The target is a putative SnoaL-like aldol condensation-catalyzing enzyme from Actinomycetes. Its binding site consists of a short helical stretch and nearby loops.

Target sequence: MSTSTTTAHTTTAHTTTPDAGAGHDQAARNTEIVLRAMRELFVDKDLTALDRYWAEPYVQHSPQMPNGLDTLRAAVPGLQGFSWESQRTAAQGDLVFTHSIVTGWAPGPVVIVDVFRLEEGRIVEHWDVVQELTPQESTAHGNPMV

Starting sequence of the 68-residue minibinder: SDGKLRILAVTKGGKAILVLYYPLKEMDRTLIREVIKFLKWFYNFNKDELTEESKKNVRDFIKELESR

Co-folded model of the target and the binder:
Amino acid sequence: MSTSTTTAHTTTAHTTTPDAGAGHDQAARNTEIVLRAMRELFVDKDLTALDRYWAEPYVQHSPQMPNGLDTLRAAVPGLQGFSWESQRTAAQGDLVFTHSIVTGWAPGPVVIVDVFRLEEGRIVEHWDVVQELTPQESTAHGNPMV
Amino acid sequence: SDGKLRILAVTKGGKAILVLYYPLKEMDRTLIREVIKFLKWFYNFNKDELTEESKKNVRDFIKELESR
Repeated sequence: MSTSTTTAHTTTAHTTTPDAGAGHDQAARNTEIVLRAMRELFVDKDLTALDRYWAEPYVQHSPQMPNGLDTLRAAVPGLQGFSWESQRTAAQGDLVFTHSIVTGWAPGPVVIVDVFRLEEGRIVEHWDVVQELTPQESTAHGNPMV
Repeated sequence: SDGKLRILAVTKGGKAILVLYYPLKEMDRTLIREVIKFLKWFYNFNKDELTEESKKNVRDFIKELESR
């Protein structure tokens, strides 16, 4: 795994002949795919987004969800008040990380780090870490959690 | 009028692990069947951790969907 070299210093090229920047361009493109996918599927409730931005087999690591896209298809119509506000993103190789405030998923607002793996521009694997949102006035430091 | 059917499932530890509101009037039968399949999986996977009330809620919700 060569994490440092794929993200480095060739992403500013904008010629018709892609070169050493291809890995960085892929990471940026994958990030945009994830952001569009999350908005179109979960916010807009457009189930056709599953056909455009995901692929089977879909491997799930969130402990509350099974594998496969059918679970997303079943869950999305049942969401109410869903919002997903990515605060920051990062990409490494074929992985995209999003750090987001999410409502309408858990009983109260949560902060979620999602990790997505893409193949051929399609989401095929997912992990998450979920933390209940503490109001800023209740944090030990007085800063917001995000 | 509200057209949404709410499902809530809570663990014995007090944690809500399913909170969904289905707009049944806007869902076709194919999608409702997908939701039934998902809820049956959810019940079987979580039943040992769910309260008796939540297990009943999930079973009743599945029956409601199946009646369509």

The binder meets this site mainly through its second strand and first helix. All structures and effects on binding described here are computed estimates that no experiment has checked. Each variant is made from, and compared with, the parent sequence, meaning the best design up to that point. Replacements always refer to the binder.

How does the I17L, Y21V variant compare with the parent sequence in predicted affinity?

Result: It falls far short. In the parent's second strand, Ile17 grazes target Gln64, while Tyr21 makes a backbone-to-backbone hydrogen bond with target Gly78 and rests against Gln80. The variant has no reliably modeled binding position, so its contacts cannot show which replacement is responsible.

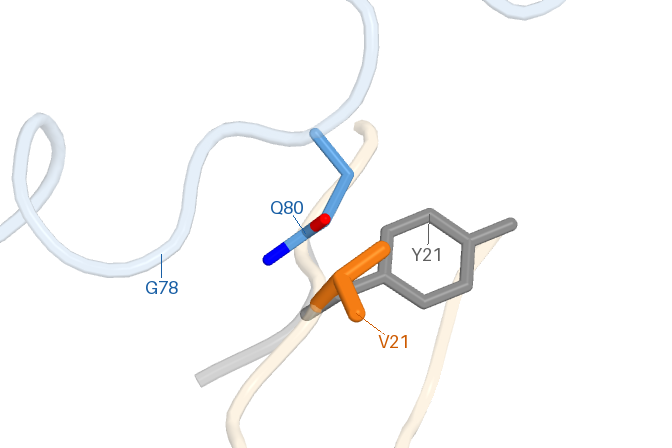
Y21V beside target Gly78 and Gln80, with the old side chain in gray, the new one in orange and target residues in blue. Here and below, any dashes link polar atoms that lie close in one sampled model; the discussion ignores those that don't recur across predictions.

Do A16I and K37F leave the target more firmly bound in the model?

Result: No, far less firmly. Binder Ala16, in a loop, touches target Pro107, and Lys37, in the first helix, forms a salt bridge with target Asp70. Phenylalanine cannot pair with that charge, and isoleucine may crowd the loop. Either could explain why the variant's placement becomes uncertain.

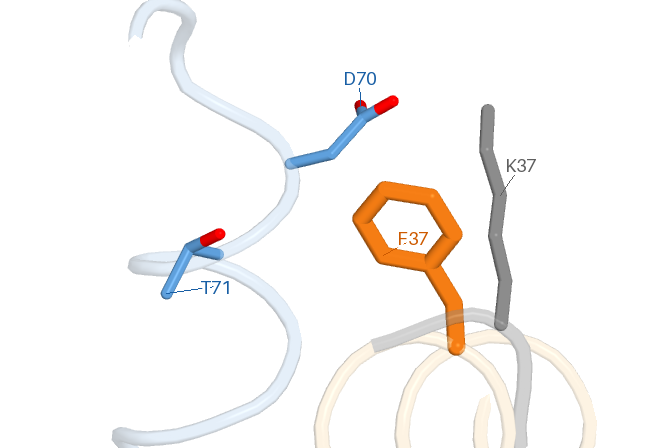
K37F with target Asp70 and Thr71.

Is the M27D, F38I variant predicted to bind worse than the parent sequence?

Result: Yes, much worse, with no dependable bound arrangement. The binder's loop residue Met27 brushes target Pro77, and its helical Phe38 lies against target Thr71 and Ala74. Isoleucine may cover that patch less well than a flat ring, though the new charge at position 27 could also contribute.

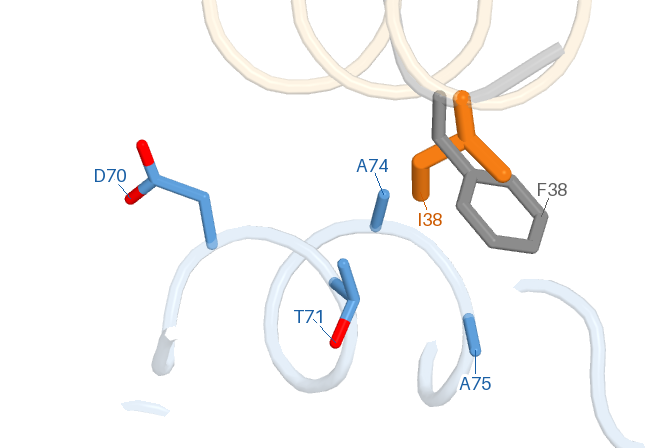
F38I, overlaid on the parent's pose, with target Asp70, Thr71, Ala74 and Ala75.

Where does the I17S, L31W variant stand against the parent sequence in computed affinity?

Result: Far below it. Leu31, in the binder's first helix, sits against target Leu47 and Pro77, where tryptophan may be too bulky. Serine also removes the hydrophobic side chain near target Gln64. No convincing complex emerges to distinguish these explanations.

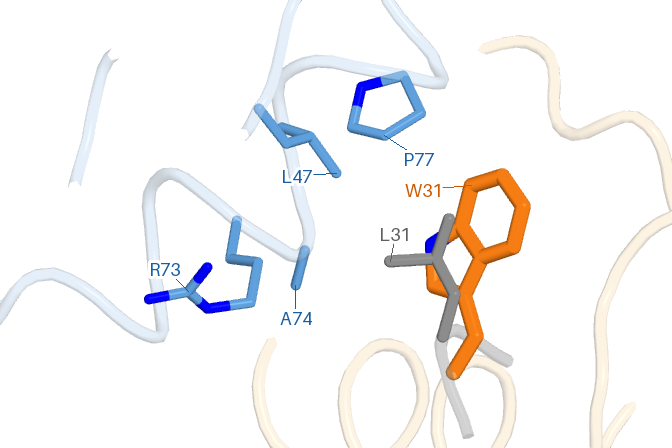
L31W with target Leu47, Arg73, Ala74 and Pro77.

Are Y21V and E34Y expected to make the binder hold the target more firmly?

Result: Yes, far more firmly, and this variant becomes the parent sequence. Glu34, in the binder's first helix, places a negative charge near target Asp70, whereas Tyr34 packs against Asp70, Arg73 and Ala74. Binder Val21 keeps both the Gln80 contact and the Gly78 hydrogen bond, which uses only backbone atoms, although Ala16 loses touch with target Pro107.

Exchanging repulsion for packing plausibly explains the gain, but neither replacement is tested alone. Since Y21V is acceptable here, suspicion for its earlier poor showing shifts toward I17L.

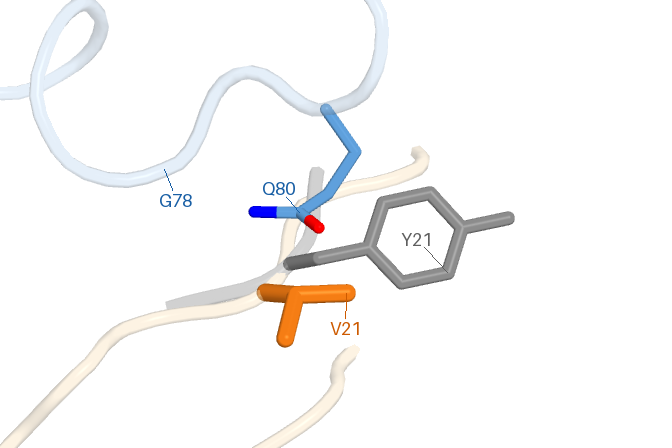
Y21V with target Gly78 and Gln80.

Is modeled binding worse with L20H and K37Y?

Result: Yes, far worse, and the binder cannot be placed with confidence. Its strand residue Leu20 normally lies against target Gly78 and Leu79, a nonpolar surface that may suit histidine poorly. Tyrosine at position 37 also gives up the charge that pairs with target Asp70.

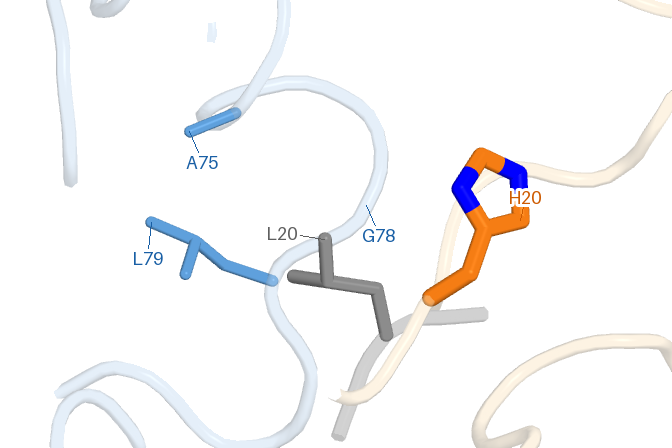
L20H, superimposed on the parent's pose, with target Ala75, Gly78 and Leu79.

How does the predicted affinity of the L31F, F45L variant compare with the parent's?

Result: It is much lower, with no trustworthy binding position. In the parent's first helix, Leu31 contacts target Leu47 and Pro77, while Phe45 only skims target Pro63. As with tryptophan, an aromatic ring may fit badly at position 31, though F45L cannot be excluded as a cause.

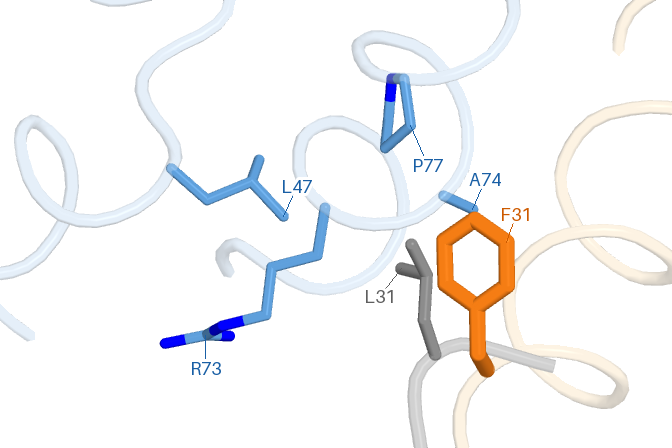
L31F with target Leu47, Arg73, Ala74 and Pro77.

Do L31Q and F45S tighten the modeled hold on the target?

Result: No, they loosen it greatly. Binder Gln31 still reaches target Leu47 but loses Pro77, which binder Met27 now contacts, and Ser45 makes no lasting contact. Putting polar groups in place of two hydrophobic side chains probably costs more than Met27 recovers.

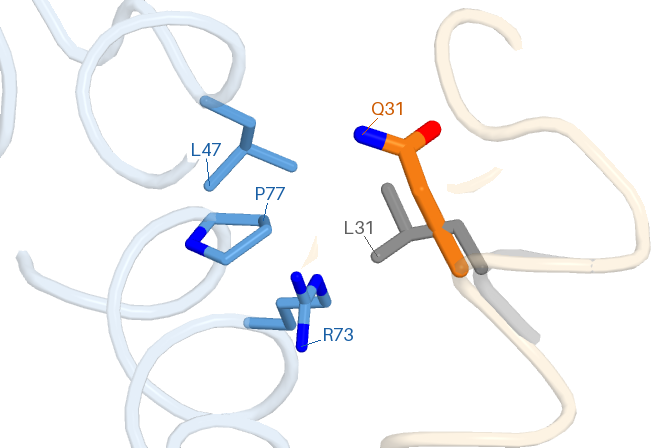
L31Q with target Leu47, Arg73 and Pro77.

Is the L20V, L31Y variant a weaker predicted binder than the parent sequence?

Result: Yes, far weaker, and its position on the target is unresolved. Valine has less reach than the leucine that meets target Gly78 and Leu79, while tyrosine is bulkier than the leucine that meets target Leu47 and Pro77. A shape mismatch at either spot is plausible.

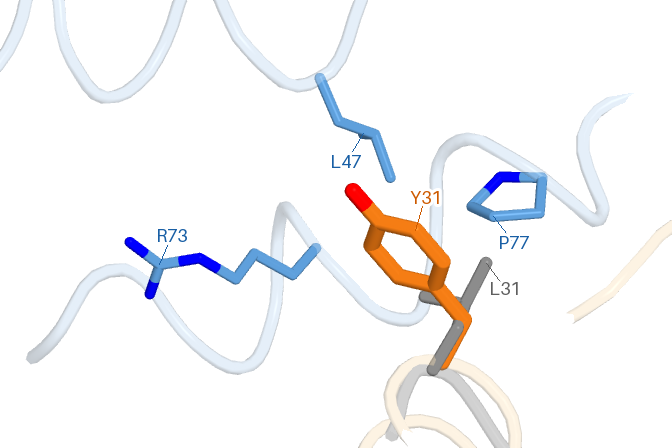
L31Y with target Leu47, Arg73 and Pro77.

How does the L20Y, W41M variant fare against the parent sequence in expected affinity?

Result: It trails by a wide margin. Tyrosine may overfill the space binder Leu20 occupies beside target Gly78 and Leu79. Methionine removes the broad ring that Trp41, in the binder's first helix, lays against target Pro66. Without a reliable complex, both explanations remain tentative.

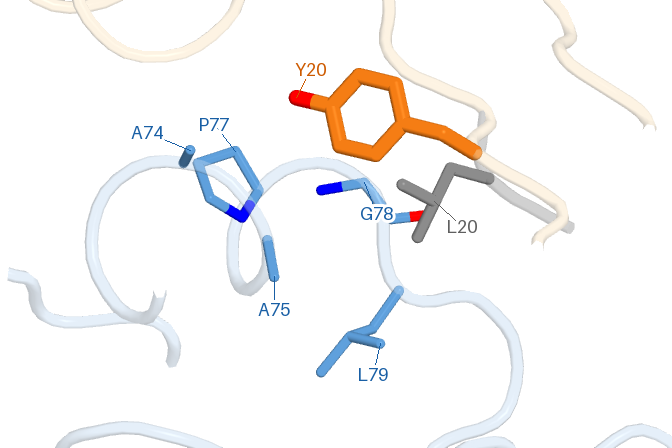
L20Y, overlaid on the parent's pose, with target Ala74, Ala75, Pro77, Gly78 and Leu79.

Is the target predicted to be bound more firmly with L20F and Y22H?

Result: No, far less firmly, and no clear binding mode appears. On the binder's strand, Tyr22 hydrogen-bonds to the backbone of target Ala74 and lies against Pro77 and Gly78. Histidine may be too short to keep that bond, while phenylalanine at position 20 may crowd target Gly78 and Leu79.

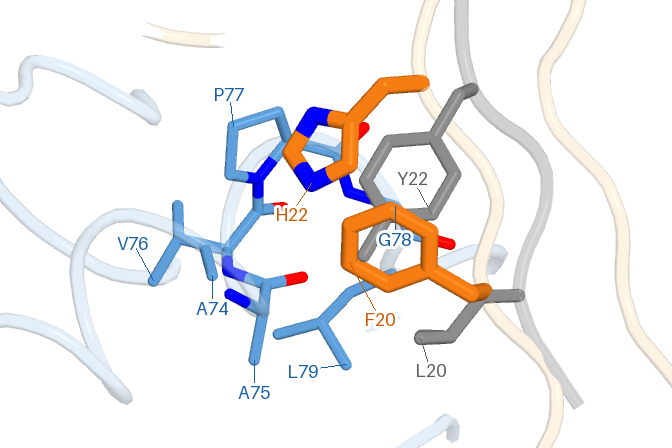
Y22H and L20F, superimposed on the parent's pose, with target residues Ala74 through Leu79.

Do W41F and F45R make computed binding worse?

Result: Yes, much worse. Binder Phe41 touches target Met65 as well as Pro66, and Arg45 turns a glancing contact with target Pro63 into a hydrogen bond to its backbone. Elsewhere, binder Lys15 gains a salt bridge with target Glu132, and binder Ala16 and Ile17 meet target Pro107 and Gln64, respectively. These added contacts do not explain the decline.

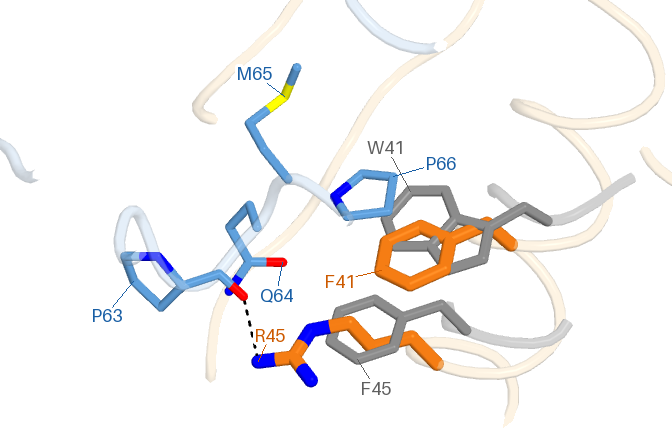
W41F and F45R with target Pro63, Gln64, Met65 and Pro66.

How does the V19M, F61S variant compare with the parent sequence in modeled affinity?

Result: It outperforms the parent, and both replacements are carried forward. On the binder's strand, Val19 scarcely reaches target Gly78, whereas the longer, flexible Met19 settles against Ala106 and Pro107 in a target loop. Binder Leu20 also gains contact with target Ala75. Position 61, in the binder's second helix, has no persistent target contact before or after. The added nonpolar packing is therefore the likelier cause, although it is not isolated.

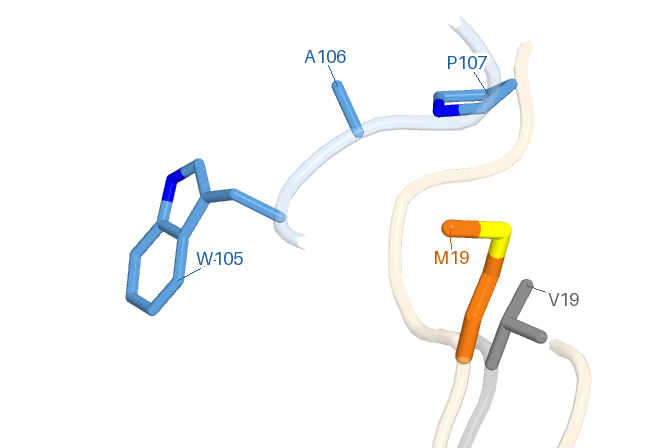
V19M with target Trp105, Ala106 and Pro107.

Do L20H and Y22F give a firmer predicted grip on the target?

Result: No, a far weaker one. Binder His20 retains contact with target Ala75, Gly78 and Leu79 and adds a hydrogen bond to the Ala75 backbone. Binder Phe22 stays against target Pro77 and Gly78 but lacks the hydroxyl to bond with Ala74. That loss and the burial of a polar ring may outweigh the gains, which include binder Leu31 touching target Leu47.

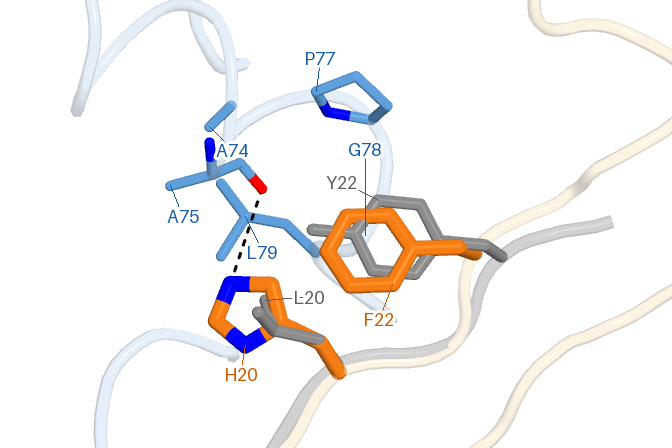
L20H and Y22F with target Ala74, Ala75, Pro77, Gly78 and Leu79.

Is the R33K, F45H variant expected to bind worse than the parent sequence?

Result: No, they are comparable, and the parent is retained. In the binder's first helix, neither Arg33 nor Lys33 steadily engages the target, and His45 grazes target Pro63 as Phe45 does. Both positions seem peripheral. New contacts from binder Ile17 and Trp41 to target Gln64, and from binder Phe38 to target Pro66, bring no evident benefit.

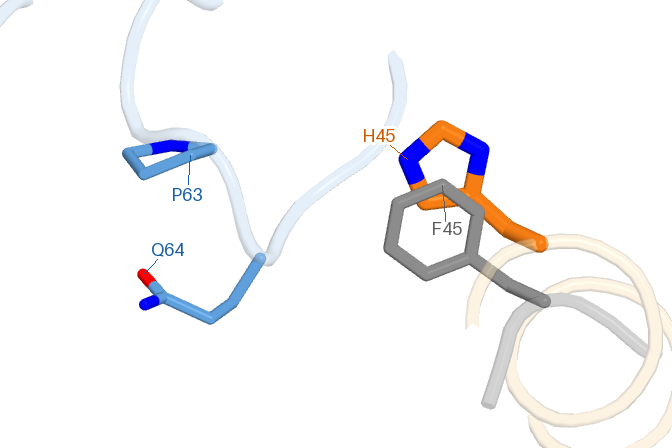
F45H with target Pro63 and Gln64.

Where does the L20S, Y22F variant stand against the parent sequence in predicted affinity?

Result: It falls short. Binder Ser20 keeps target Gly78 but loses Ala75 and Leu79, and Phe22 again forfeits the bond to Ala74, although binder Leu31 picks up target Leu47 and Arg73. The decline is milder than with L20H and Y22F, suggesting that a small polar side chain at position 20 is easier to accommodate than a polar ring.

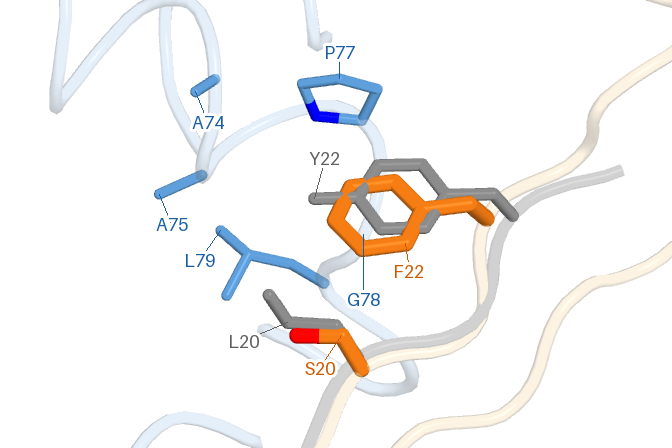
Y22F and L20S with target Ala74, Ala75, Pro77, Gly78 and Leu79.

Do L20E and Y22I leave the target more firmly held in the model?

Result: No, far less firmly, with no credible placement of the binder. Glutamate would bring a charge to the nonpolar patch of target Ala75, Gly78 and Leu79. Isoleucine offers neither tyrosine's hydroxyl for target Ala74 nor its ring for Pro77 and Gly78. Both changes may contribute.

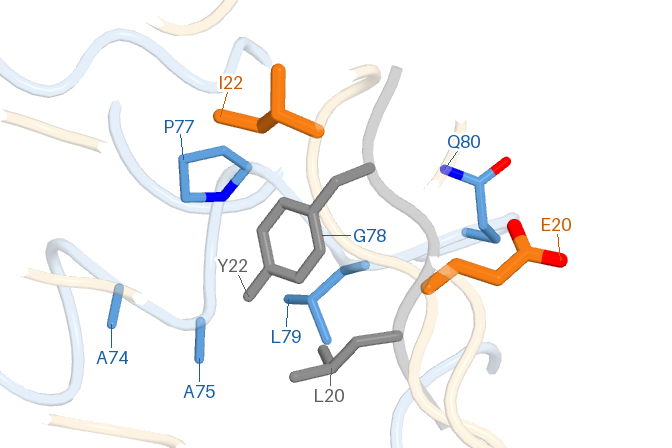
L20E and Y22I, overlaid on the parent's pose, with target Ala74, Ala75 and Pro77 through Gln80.

Is the Y34W, F45Y variant predicted to be worse at binding than the parent sequence?

Result: Yes, worse. Binder Trp34 keeps target Arg73 and Ala74 but loses the contact Tyr34 makes with Asp70, while position 45 still only brushes target Pro63. Tyrosine probably fits position 34 better, though F45Y may share the cost.

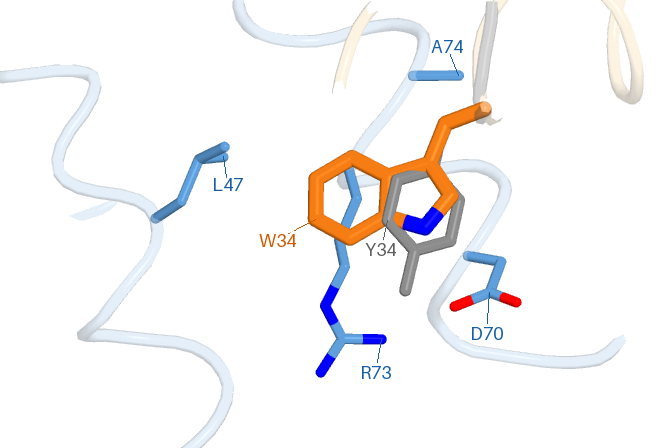
Y34W with target Leu47, Asp70, Arg73 and Ala74.

The best design overall carries V19M, Y21V, E34Y and F61S, and is predicted to bind far better than the starting sequence.

Final sequence: SDGKLRILAVTKGGKAILMLVYPLKEMDRTLIRYVIKFLKWFYNFNKDELTEESKKNVRDSIKELESR

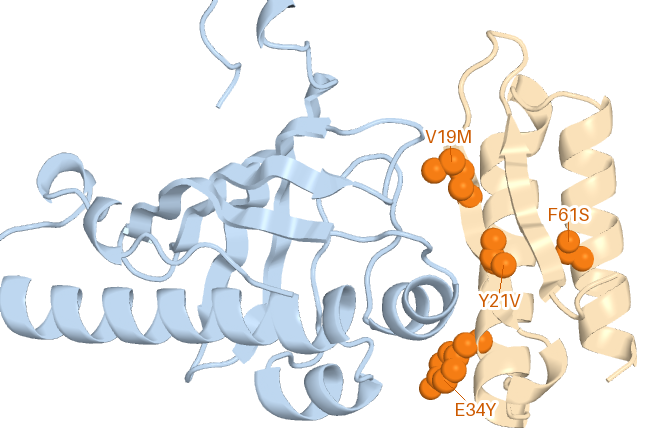
The final complex, with the target in pale blue, the binder in pale orange and side chains that differ from the start as orange spheres.

Along the binder's strand, the predictions favor a long nonpolar side chain such as Met19 reaching target Ala106 and Pro107, and Leu20 covering Ala75, Gly78 and Leu79. Valine suffices at position 21, whose backbone bonds to target Gly78, while position 22 appears to need both tyrosine's ring and its hydroxyl for the target's helix.

Along the binder's first helix, they favor the medium-sized Leu31 against target Pro77, a neutral Tyr34 and a positive Lys37 beside target Asp70, nonpolar Val35 and Phe38 around target Ala74, and the broad ring of Trp41 against target Met65 and Pro66.

They disfavor a negative charge near target Asp70, aromatic or polar substitutes for either interface leucine, and loss of the hydrogen bond to target Ala74. Because every variant carries a pair of replacements, these preferences for individual positions remain inferences.